# Side-chain chemistry in the design of a minibinder against a TnpB-family endonuclease

A protein surface that mixes exposed hydrophobic groups with positive charge poses a double problem: a binder must cover the former while accommodating the latter. Such a surface was presented by the target studied here, an RNA-guided endonuclease of the InsQ/TnpB family from *Spirulina subsalsa*, whose modelled sequence may represent a single domain. All structures were computed, and every statement about binding rests on a prediction for the interface, not on a measurement.

Target sequence: MLNLTYNYKIIPTKEQTEKIELNLTVCQSVWNYALAQRKLWYNSRSCQVNACSIRSEYIVAPFEYPNYHTQSANLTQAKKTNDFLKSGNAQAMQQTLRKLDRAFNDMKSKGLGFPRFKRNMKSFNLVSSRIEVNGNKLKMPLLGEVKFVKSRDIPEGFKIKQVQVIKKASGYYVNLAIELDVNIPTPIPHGHALGIDVGIQSMLATSDGLILPSRSF

Starting sequence of the 90-residue binder: SEEELKRIYKELKSLLQRLREAKDTEEFKELAKETRKKLAEYREIVLQAIAALGDESEEFVKLLEEVLALISEVYRFIAKKLEEIEKRES

Here is the predicted structure of the unmutated complex.
Amino acid sequence: MLNLTYNYKIIPTKEQTEKIELNLTVCQSVWNYALAQRKLWYNSRSCQVNACSIRSEYIVAPFEYPNYHTQSANLTQAKKTNDFLKSGNAQAMQQTLRKLDRAFNDMKSKGLGFPRFKRNMKSFNLVSSRIEVNGNKLKMPLLGEVKFVKSRDIPEGFKIKQVQVIKKASGYYVNLAIELDVNIPTPIPHGHALGIDVGIQSMLATSDGLILPSRSF
Amino acid sequence: SEEELKRIYKELKSLLQRLREAKDTEEFKELAKETRKKLAEYREIVLQAIAALGDESEEFVKLLEEVLALISEVYRFIAKKLEEIEKRES
Repeated sequence: MLNLTYNYKIIPTKEQTEKIELNLTVCQSVWNYALAQRKLWYNSRSCQVNACSIRSEYIVAPFEYPNYHTQSANLTQAKKTNDFLKSGNAQAMQQTLRKLDRAFNDMKSKGLGFPRFKRNMKSFNLVSSRIEVNGNKLKMPLLGEVKFVKSRDIPEGFKIKQVQVIKKASGYYVNLAIELDVNIPTPIPHGHALGIDVGIQSMLATSDGLILPSRSF
Repeated sequence: SEEELKRIYKELKSLLQRLREAKDTEEFKELAKETRKKLAEYREIVLQAIAALGDESEEFVKLLEEVLALISEVYRFIAKKLEEIEKRES
């Protein structure tokens, strides 16, 4: 199985641009809030104050370990009462939490520093089995059909599994995550560059209205 | 606002000092109860500010991180002291 990343410039409509900008903001908020929860837990992980050990006048709920599953469940609950979170794409927000979880695991396993809060998120990811190319249009989640500059052909037999939407000073772009079965011989495409997926950034988001049930210390 | 975060930071430092200087268990427990309520309030303010980050300066972000860390420090101090008190009373 060979995985490739193809980058294309997109030409979104005004409405599609607004959806991109909203989701950059929502995903940044999700990243920052989730990271703050992990920092609070990590900085207080040596504290053991719970109902079983303390008389009732000082009962403090134990912190749950904030991992992808916990934070994803919390996000689902928060969406029930938060219009800002409801306005965002569910896959983009979930992928943001997955990226945070991977970054935190990499911090532990590779000795990297803590992930940082983000102020100017430039990308988010969407996962779908229904990403298709029709002429100069890309059919994808969130945006529906978006015009793109087909700077290279996508060979037949490829599956597009994920799209990363990217904001740059020069406009909006997508990275298409393309799967190729290496057990089936394929012609070498003209102008095709076998890429390393090194251009995908961790996503950053910020907004007001991201509220999760708080826990007592 | 940056001014509000600086006020919160200063107040949390003051509360931590008062907790360290509490004369007996009863004064500590009463102050800890008051401080716990403020920690919950300030935690929410800081989390909302972090969630709403935008074009703020690096200095503002650093202040948010410092306040978040101080919240954890005050919480740790209270939790540790209450555990010690429980052991002596059992």

In the starting model, the binder's second and third helices lay against a target helix bearing Tyr33, Ala36, Lys39, Leu40 and Asn43. The binder loop joining them, together with the start of the third helix, met a basic target loop containing Arg116, Phe117 and Arg119. Each variant was made from the best design so far, termed the baseline. Substitutions always refer to the binder.

## The basic loop and the neighbouring helices

When Ser57Trp was made in the binder loop, the predicted binding was far poorer. Ser57 had hydrogen-bonded through the backbone to target Arg119, whereas the variant could not be placed reliably on the target. An indole ring may have been too large for this turn.

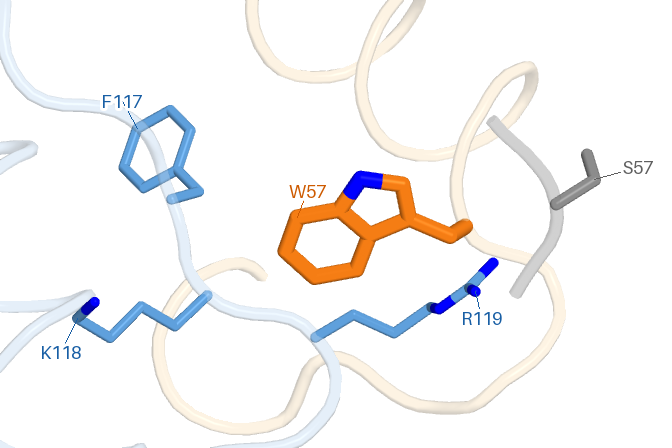
Ser57Trp beside target Phe117, Lys118 and Arg119; in the close-ups, the old side chain is gray, the new one orange and the target's residues blue. Throughout, dashed lines are the polar contacts of just the one model drawn; the text counts only contacts that most of the models share.

The Leu39Phe/Glu58His variant was predicted to underperform the baseline severely, and it yielded no dependable binding mode. Leu39, in the second helix, had made no consistent target contact, but Glu58, early in the third, had formed salt bridges with target Arg116 and Arg119. Loss of the carboxylate was a plausible cause, although the phenylalanine could not be excluded.

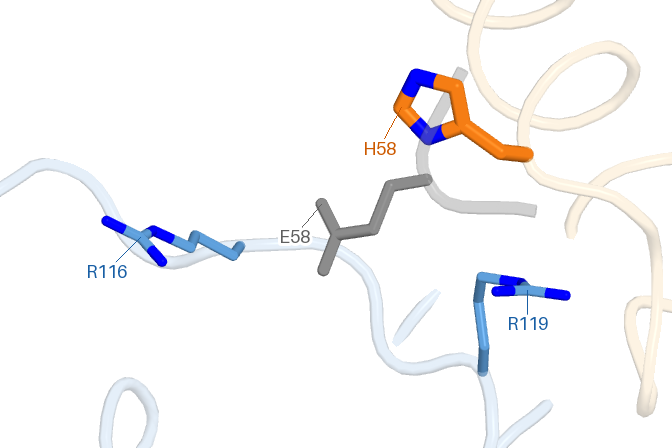
Glu58His with target Arg116 and Arg119.

Applied to the baseline, Arg43Tyr and Gly54Gln strongly disfavored binding in the prediction. Arg43, in the second helix, had rested on target Leu40, and Gly54, in the loop, had grazed target Gln28 and Arg119. The modelled arrangement became uncertain. Either a rigid ring in place of a flexible chain or the loss of glycine's backbone freedom could have been responsible.

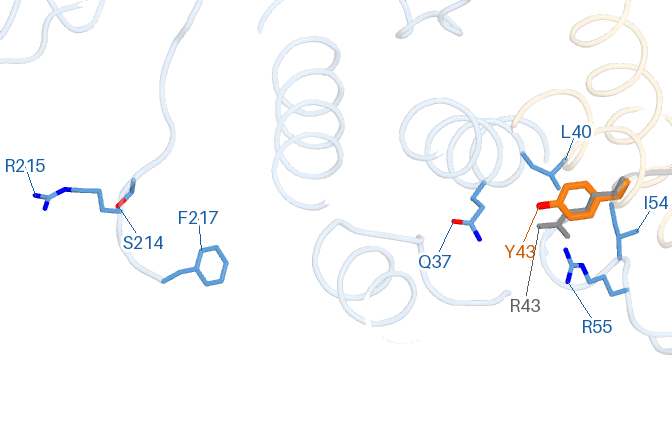
Arg43Tyr with target residues including Gln37, Leu40, Ile54 and Arg55.

With Val61Ala in the third helix, binding was expected to be better. Valine had packed against target Arg119, which alanine only brushed, and the binder shifted. Binder Arg43 reached target Phe63, Glu44 hydrogen-bonded to target Tyr33, and Gly54 gained a backbone hydrogen bond to Arg119. Binder Ile50, Leu53 and Leu68 gave up contacts with target Asn32, Phe117 and Lys39, respectively. The smaller side chain probably let the helices settle more favorably, and this variant became the baseline.

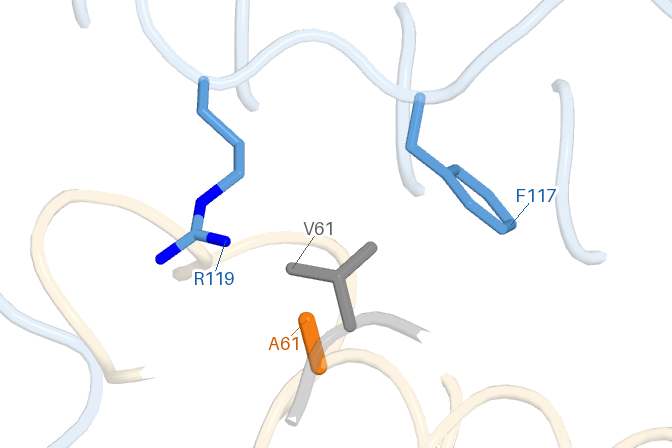
Val61Ala with target Phe117 and Arg119.

The computed binding of the Ala52Met variant fell far below that of the new baseline. Ala52, at the end of the second helix, had no persistent target contact. Methionine made glancing contact with target Ser29 and Phe84, and the binder moved, suggesting that the longer chain disturbed the fit while burying little surface.

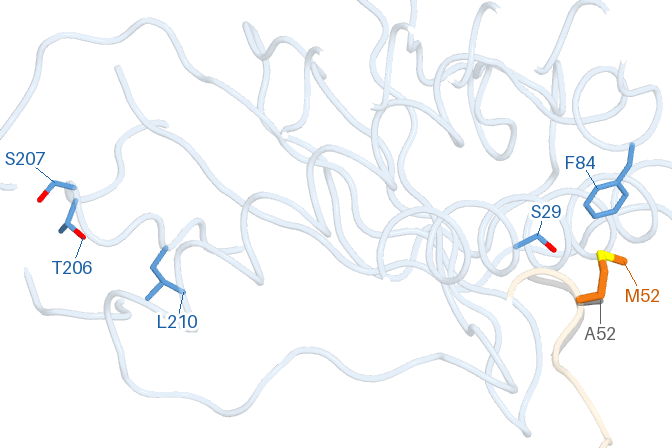
Ala52Met with target residues including Ser29 and Phe84.

Introducing Glu58Ile and Ser72Thr likewise greatly disfavored predicted binding, leaving no trustworthy model of the complex. Glu58 had paired with target Arg119, and Ser72, in the third helix, had lain against target Asn43. Removal of the charge at position 58 had again accompanied a large decline, but both new residues were also β-branched and poorly suited to a helix, so the cause remained ambiguous.

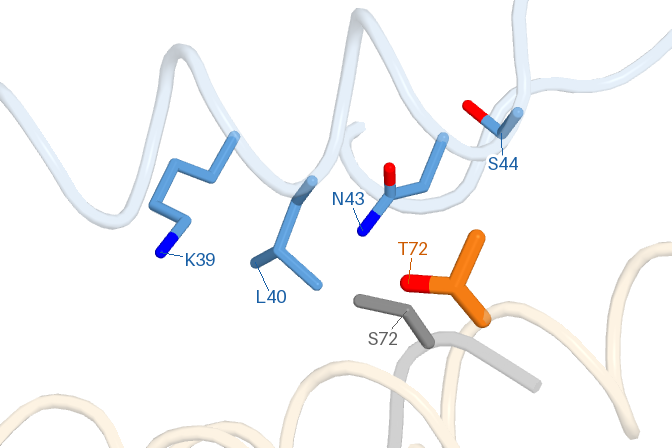
Ser72Thr with target Lys39, Leu40, Asn43 and Ser44.

## The target helix and the segment beyond it

When Leu47Phe and Ala79Phe were made together, the model indicated better binding. Leu47, in the second helix, had covered target Tyr33, Ala36 and Gln37; phenylalanine kept these contacts and extended to Leu40. In the third helix, Ala79 had touched target Cys47 and Val60, whereas Phe79 lay on Ser44 and Arg45. Binder Glu44, Tyr75 and Glu86 also gained packing against target Tyr33, Leu40 and Arg55, respectively. The rings plausibly buried more nonpolar surface, though their contributions could not be separated. Both were carried forward.

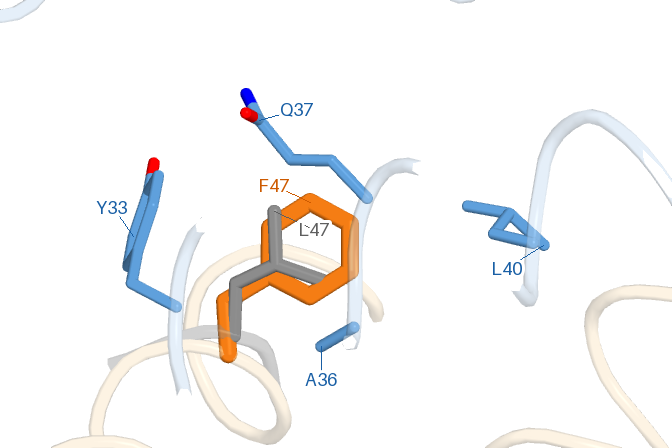
Leu47Phe with target Tyr33, Ala36, Gln37 and Leu40.

The Ala51Gly/Phe79Tyr variant underperformed this baseline in the prediction. Glycine, in the second helix, kept the backbone hydrogen bond to target Ser29 but lost alanine's packing on Ser29 and Tyr33. Tyr79 left target Ser44 and Arg45 and merely skimmed nearby residues, including Ile54 and Ile59, while binder Glu86 lost its contact with target Arg55. The missing methyl group, the added hydroxyl or both may have loosened the interface.

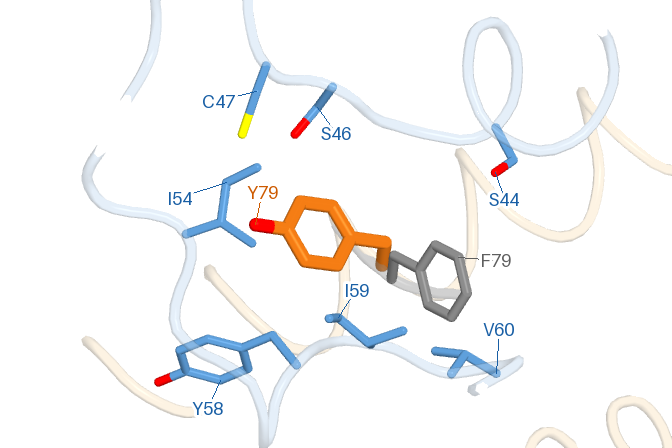
Phe79Tyr with target residues including Ser44, Ile54, Ile59 and Val60.

Applied to the baseline, Leu53Phe was computed to disfavor binding heavily. This loop residue retained its backbone hydrogen bond to target Gln28 and gained packing on Arg119, but the binder shifted. The ring apparently could not be accommodated without displacing the rest of the interface.

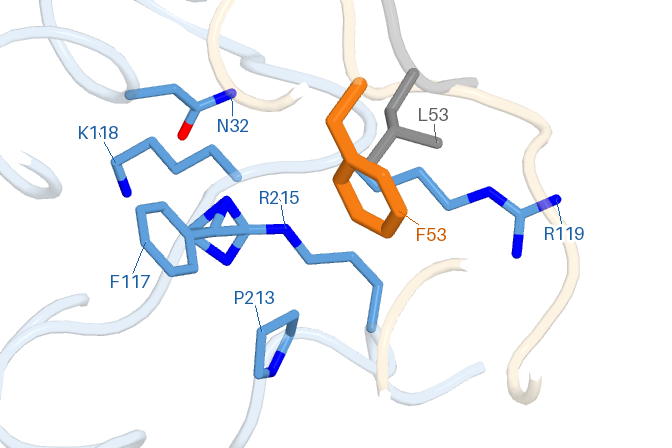
Leu53Phe with target residues including Asn32, Phe117, Lys118 and Arg119.

With Arg36Ser and Ser72Ala, binding was predicted to be better. Arg36, in the second helix, had lacked a stable partner, whereas serine packed on target Ile59 and hydrogen-bonded to the backbone of Val60. Ala72 kept the contact with target Asn43 and added Ser44. Elsewhere, binder Arg43 hydrogen-bonded to the backbone of target Ala61, and Leu82 met target Ile59. Smaller side chains may have allowed a closer approach to this segment, and the pair entered the baseline.

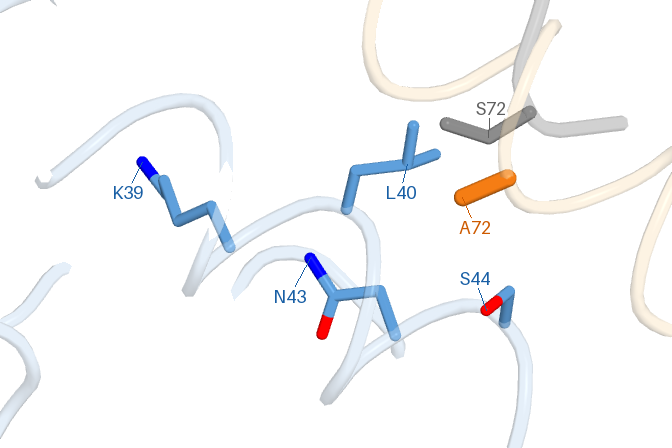
Ser72Ala with target Lys39, Leu40, Asn43 and Ser44.

## From Phe117 to the segment around Ile59

The modelled binding of the Ile50Leu/Glu86Gln variant paralleled the baseline, which was retained. Ile50, in the second helix, had packed on target Asn32, Ala36 and Phe117; leucine kept Phe117 and formed a backbone hydrogen bond to Asn32. Late in the third helix, Gln86 only grazed target Arg55, on which glutamate had packed. Binder Ser36 lost its contacts while Lys29 and Lys33 reached target Ile59, so gains may have offset losses.

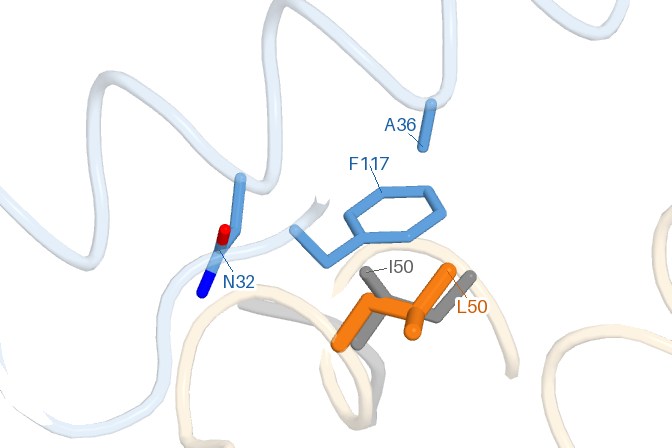
Ile50Leu with target Asn32, Ala36 and Phe117.

The reversion Ala72Ser was neutral for predicted binding and was not adopted. Serine still touched target Asn43 but not Ser44, and binder Leu68 lost its packing on target Leu40. This result suggested that the earlier gain came mainly from Arg36Ser. Since Ser36 had lost its contacts in the preceding variant without evident cost, removing a bulky cation near a basic target may have mattered more than the serine itself.

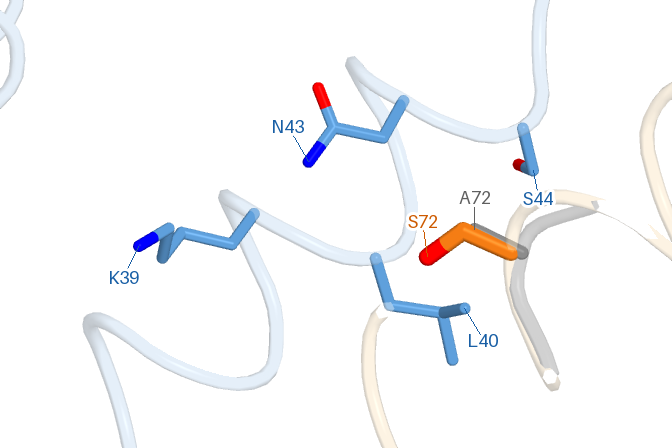
Ala72Ser with target Lys39, Leu40, Asn43 and Ser44.

When Lys29Asp and Lys37Asn were made in the second helix, the expected binding was comparable, and the baseline stood. Lys29 had packed on target Tyr58, close to the like charge of Arg55; aspartate formed a salt bridge with Arg55 and touched Ile59. Asn37, however, gave up lysine's packing on target Val60, and binder Ser36 and Arg43 lost their hydrogen bonds to the target backbone. These losses may have cancelled any electrostatic benefit.

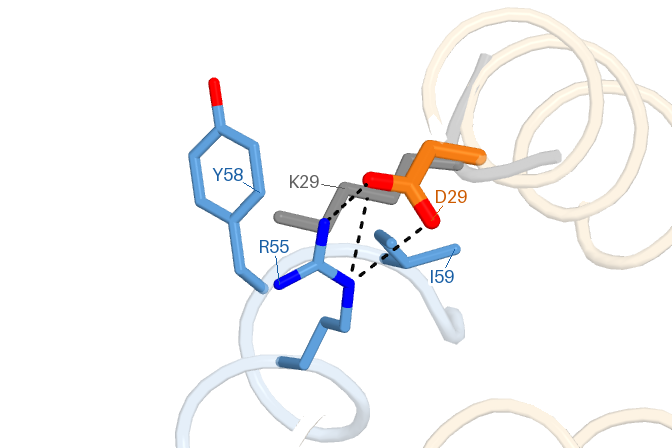
Lys29Asp with target Arg55, Tyr58 and Ile59.

The Lys33Glu/Glu86Gly variant also matched the baseline in computed binding and was set aside. In the second helix, Glu33 exchanged lysine's packing on target Val60 for a faint contact with Ile59, and Gly86 no longer engaged target Arg55. Binder Ser36 again lost its contacts, while Phe79 gained target Val60 and Phe63. This edge of the interface seemed able to repack in several roughly equivalent ways.

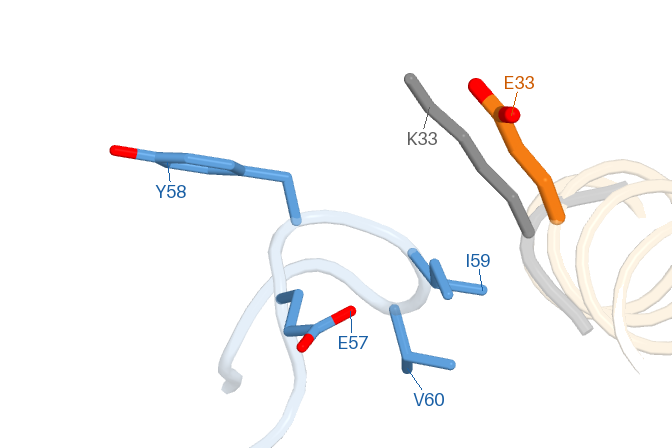
Lys33Glu with target Glu57, Tyr58, Ile59 and Val60.

## The central helix face and its margins

Applied to the baseline, Leu68Gln disfavored predicted binding. Leucine, in the third helix, had packed against target Ala36 and Leu40, and glutamine replaced this packing with a hydrogen bond to the Ala36 backbone. That bond probably did not repay the cost of placing an amide against a nonpolar patch.

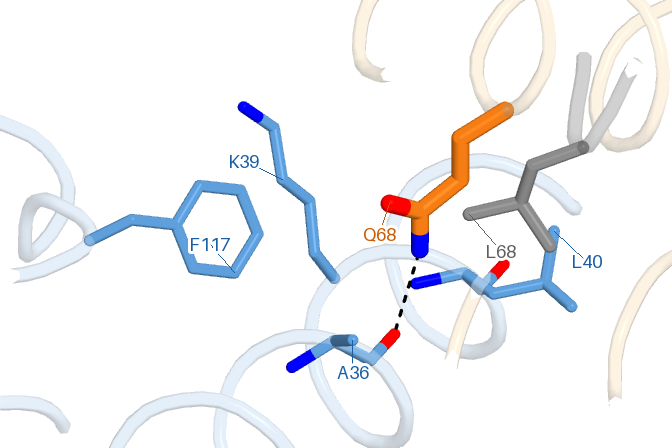
Leu68Gln with target Ala36, Lys39, Leu40 and Phe117.

With Leu53Ile, binding was likely to be comparable according to the model, and leucine was kept. The backbone hydrogen bond of this loop residue moved from target Gln28 to Arg119, while binder Gly54 lost its own bond to Arg119. Taken with Leu53Phe, this suggested that the position tolerated an aliphatic residue of similar size more readily than an aromatic ring.

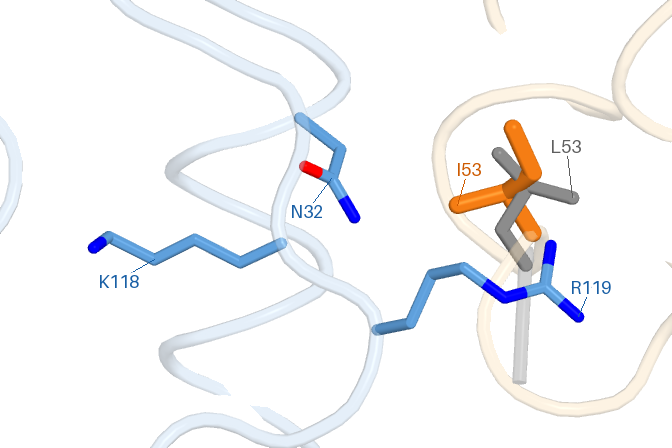
Leu53Ile with target Asn32, Lys118 and Arg119.

The Gln48Met/Glu58Asp variant was predicted to parallel the baseline and was not carried forward. Methionine, in the second helix, packed on target Tyr33, which glutamine had only brushed, and aspartate preserved the salt bridge to target Arg119. Beside the histidine and isoleucine variants, this was consistent with charge mattering more than chain length at position 58.

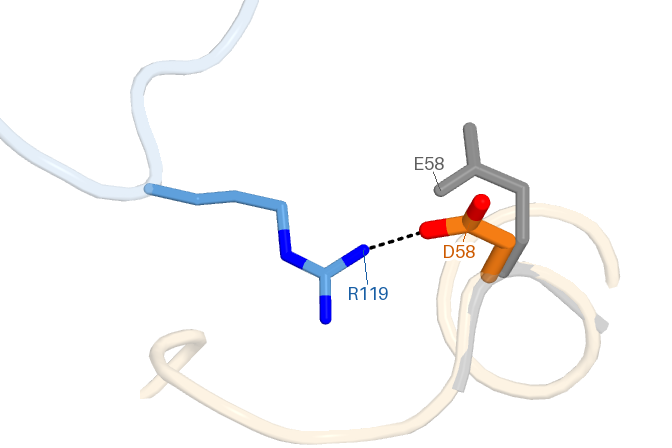
Glu58Asp with target Arg119.

On its own, Gln48Ile was neutral for modelled binding and left the baseline unchanged. Like glutamine, isoleucine made only marginal contact with target Tyr33. The position probably lay too near the rim for added hydrophobicity to count.

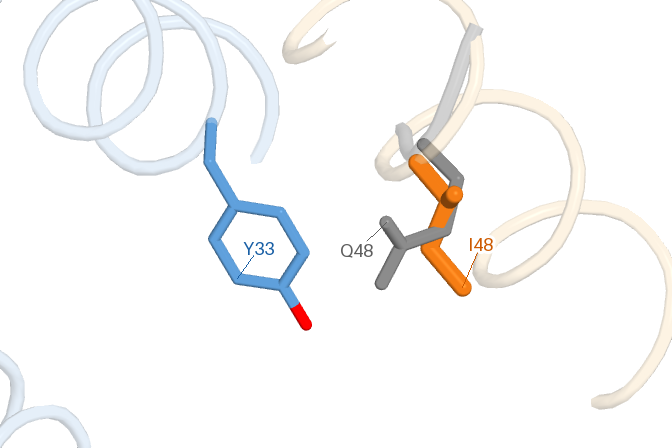
Gln48Ile with target Tyr33.

## The interface as a whole

The best design carried Arg36Ser, Leu47Phe, Val61Ala, Ser72Ala and Ala79Phe. Its interface was modelled with confidence, and its predicted binding was far better than that of the starting design.

Final binder sequence: SEEELKRIYKELKSLLQRLREAKDTEEFKELAKETSKKLAEYREIVFQAIAALGDESEEFAKLLEEVLALIAEVYRFIFKKLEEIEKRES

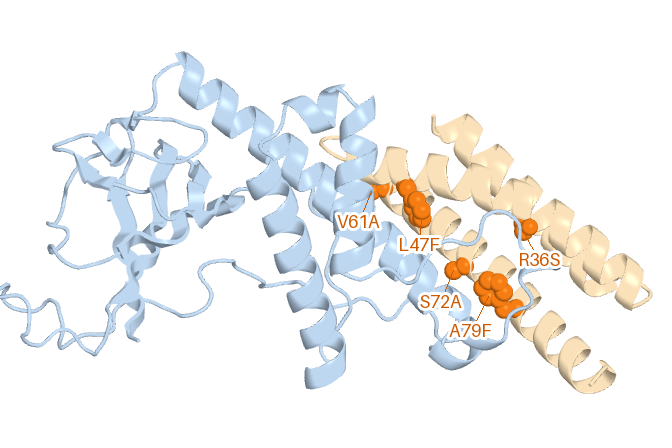
The whole final complex, with the target in pale blue, the binder in pale orange and the side chains that differ from the start as orange spheres.

The predictions favored a nonpolar binder face over target Tyr33, Ala36, Leu40 and Phe117, formed by Phe47, Ala51, Leu68 and an isoleucine or leucine at position 50. Phe79 extended this face toward target Ser44, Arg45, Ile54 and Ile59, although its benefit was seen only together with that of Phe47. At the basic loop, the models favored an acidic residue at binder position 58 opposite target Arg119, an inference drawn from paired substitutions. Small side chains suited binder positions 36, 52, 57 and 61, and either alanine or serine suited position 72. Positions 29, 33, 37, 48 and 86 tolerated the changes tried, without net predicted gain.

The predictions argued against large side chains at positions 52 and 57, an aromatic ring at 53 and a polar amide at 68. They also cautioned, less firmly, against removing the charge at 58 and against the combinations Arg43Tyr/Gly54Gln and Ala51Gly/Phe79Tyr. Overall, they favored a binder that covered the target helix with hydrophobic side chains and remained compact and acidic beside Arg119.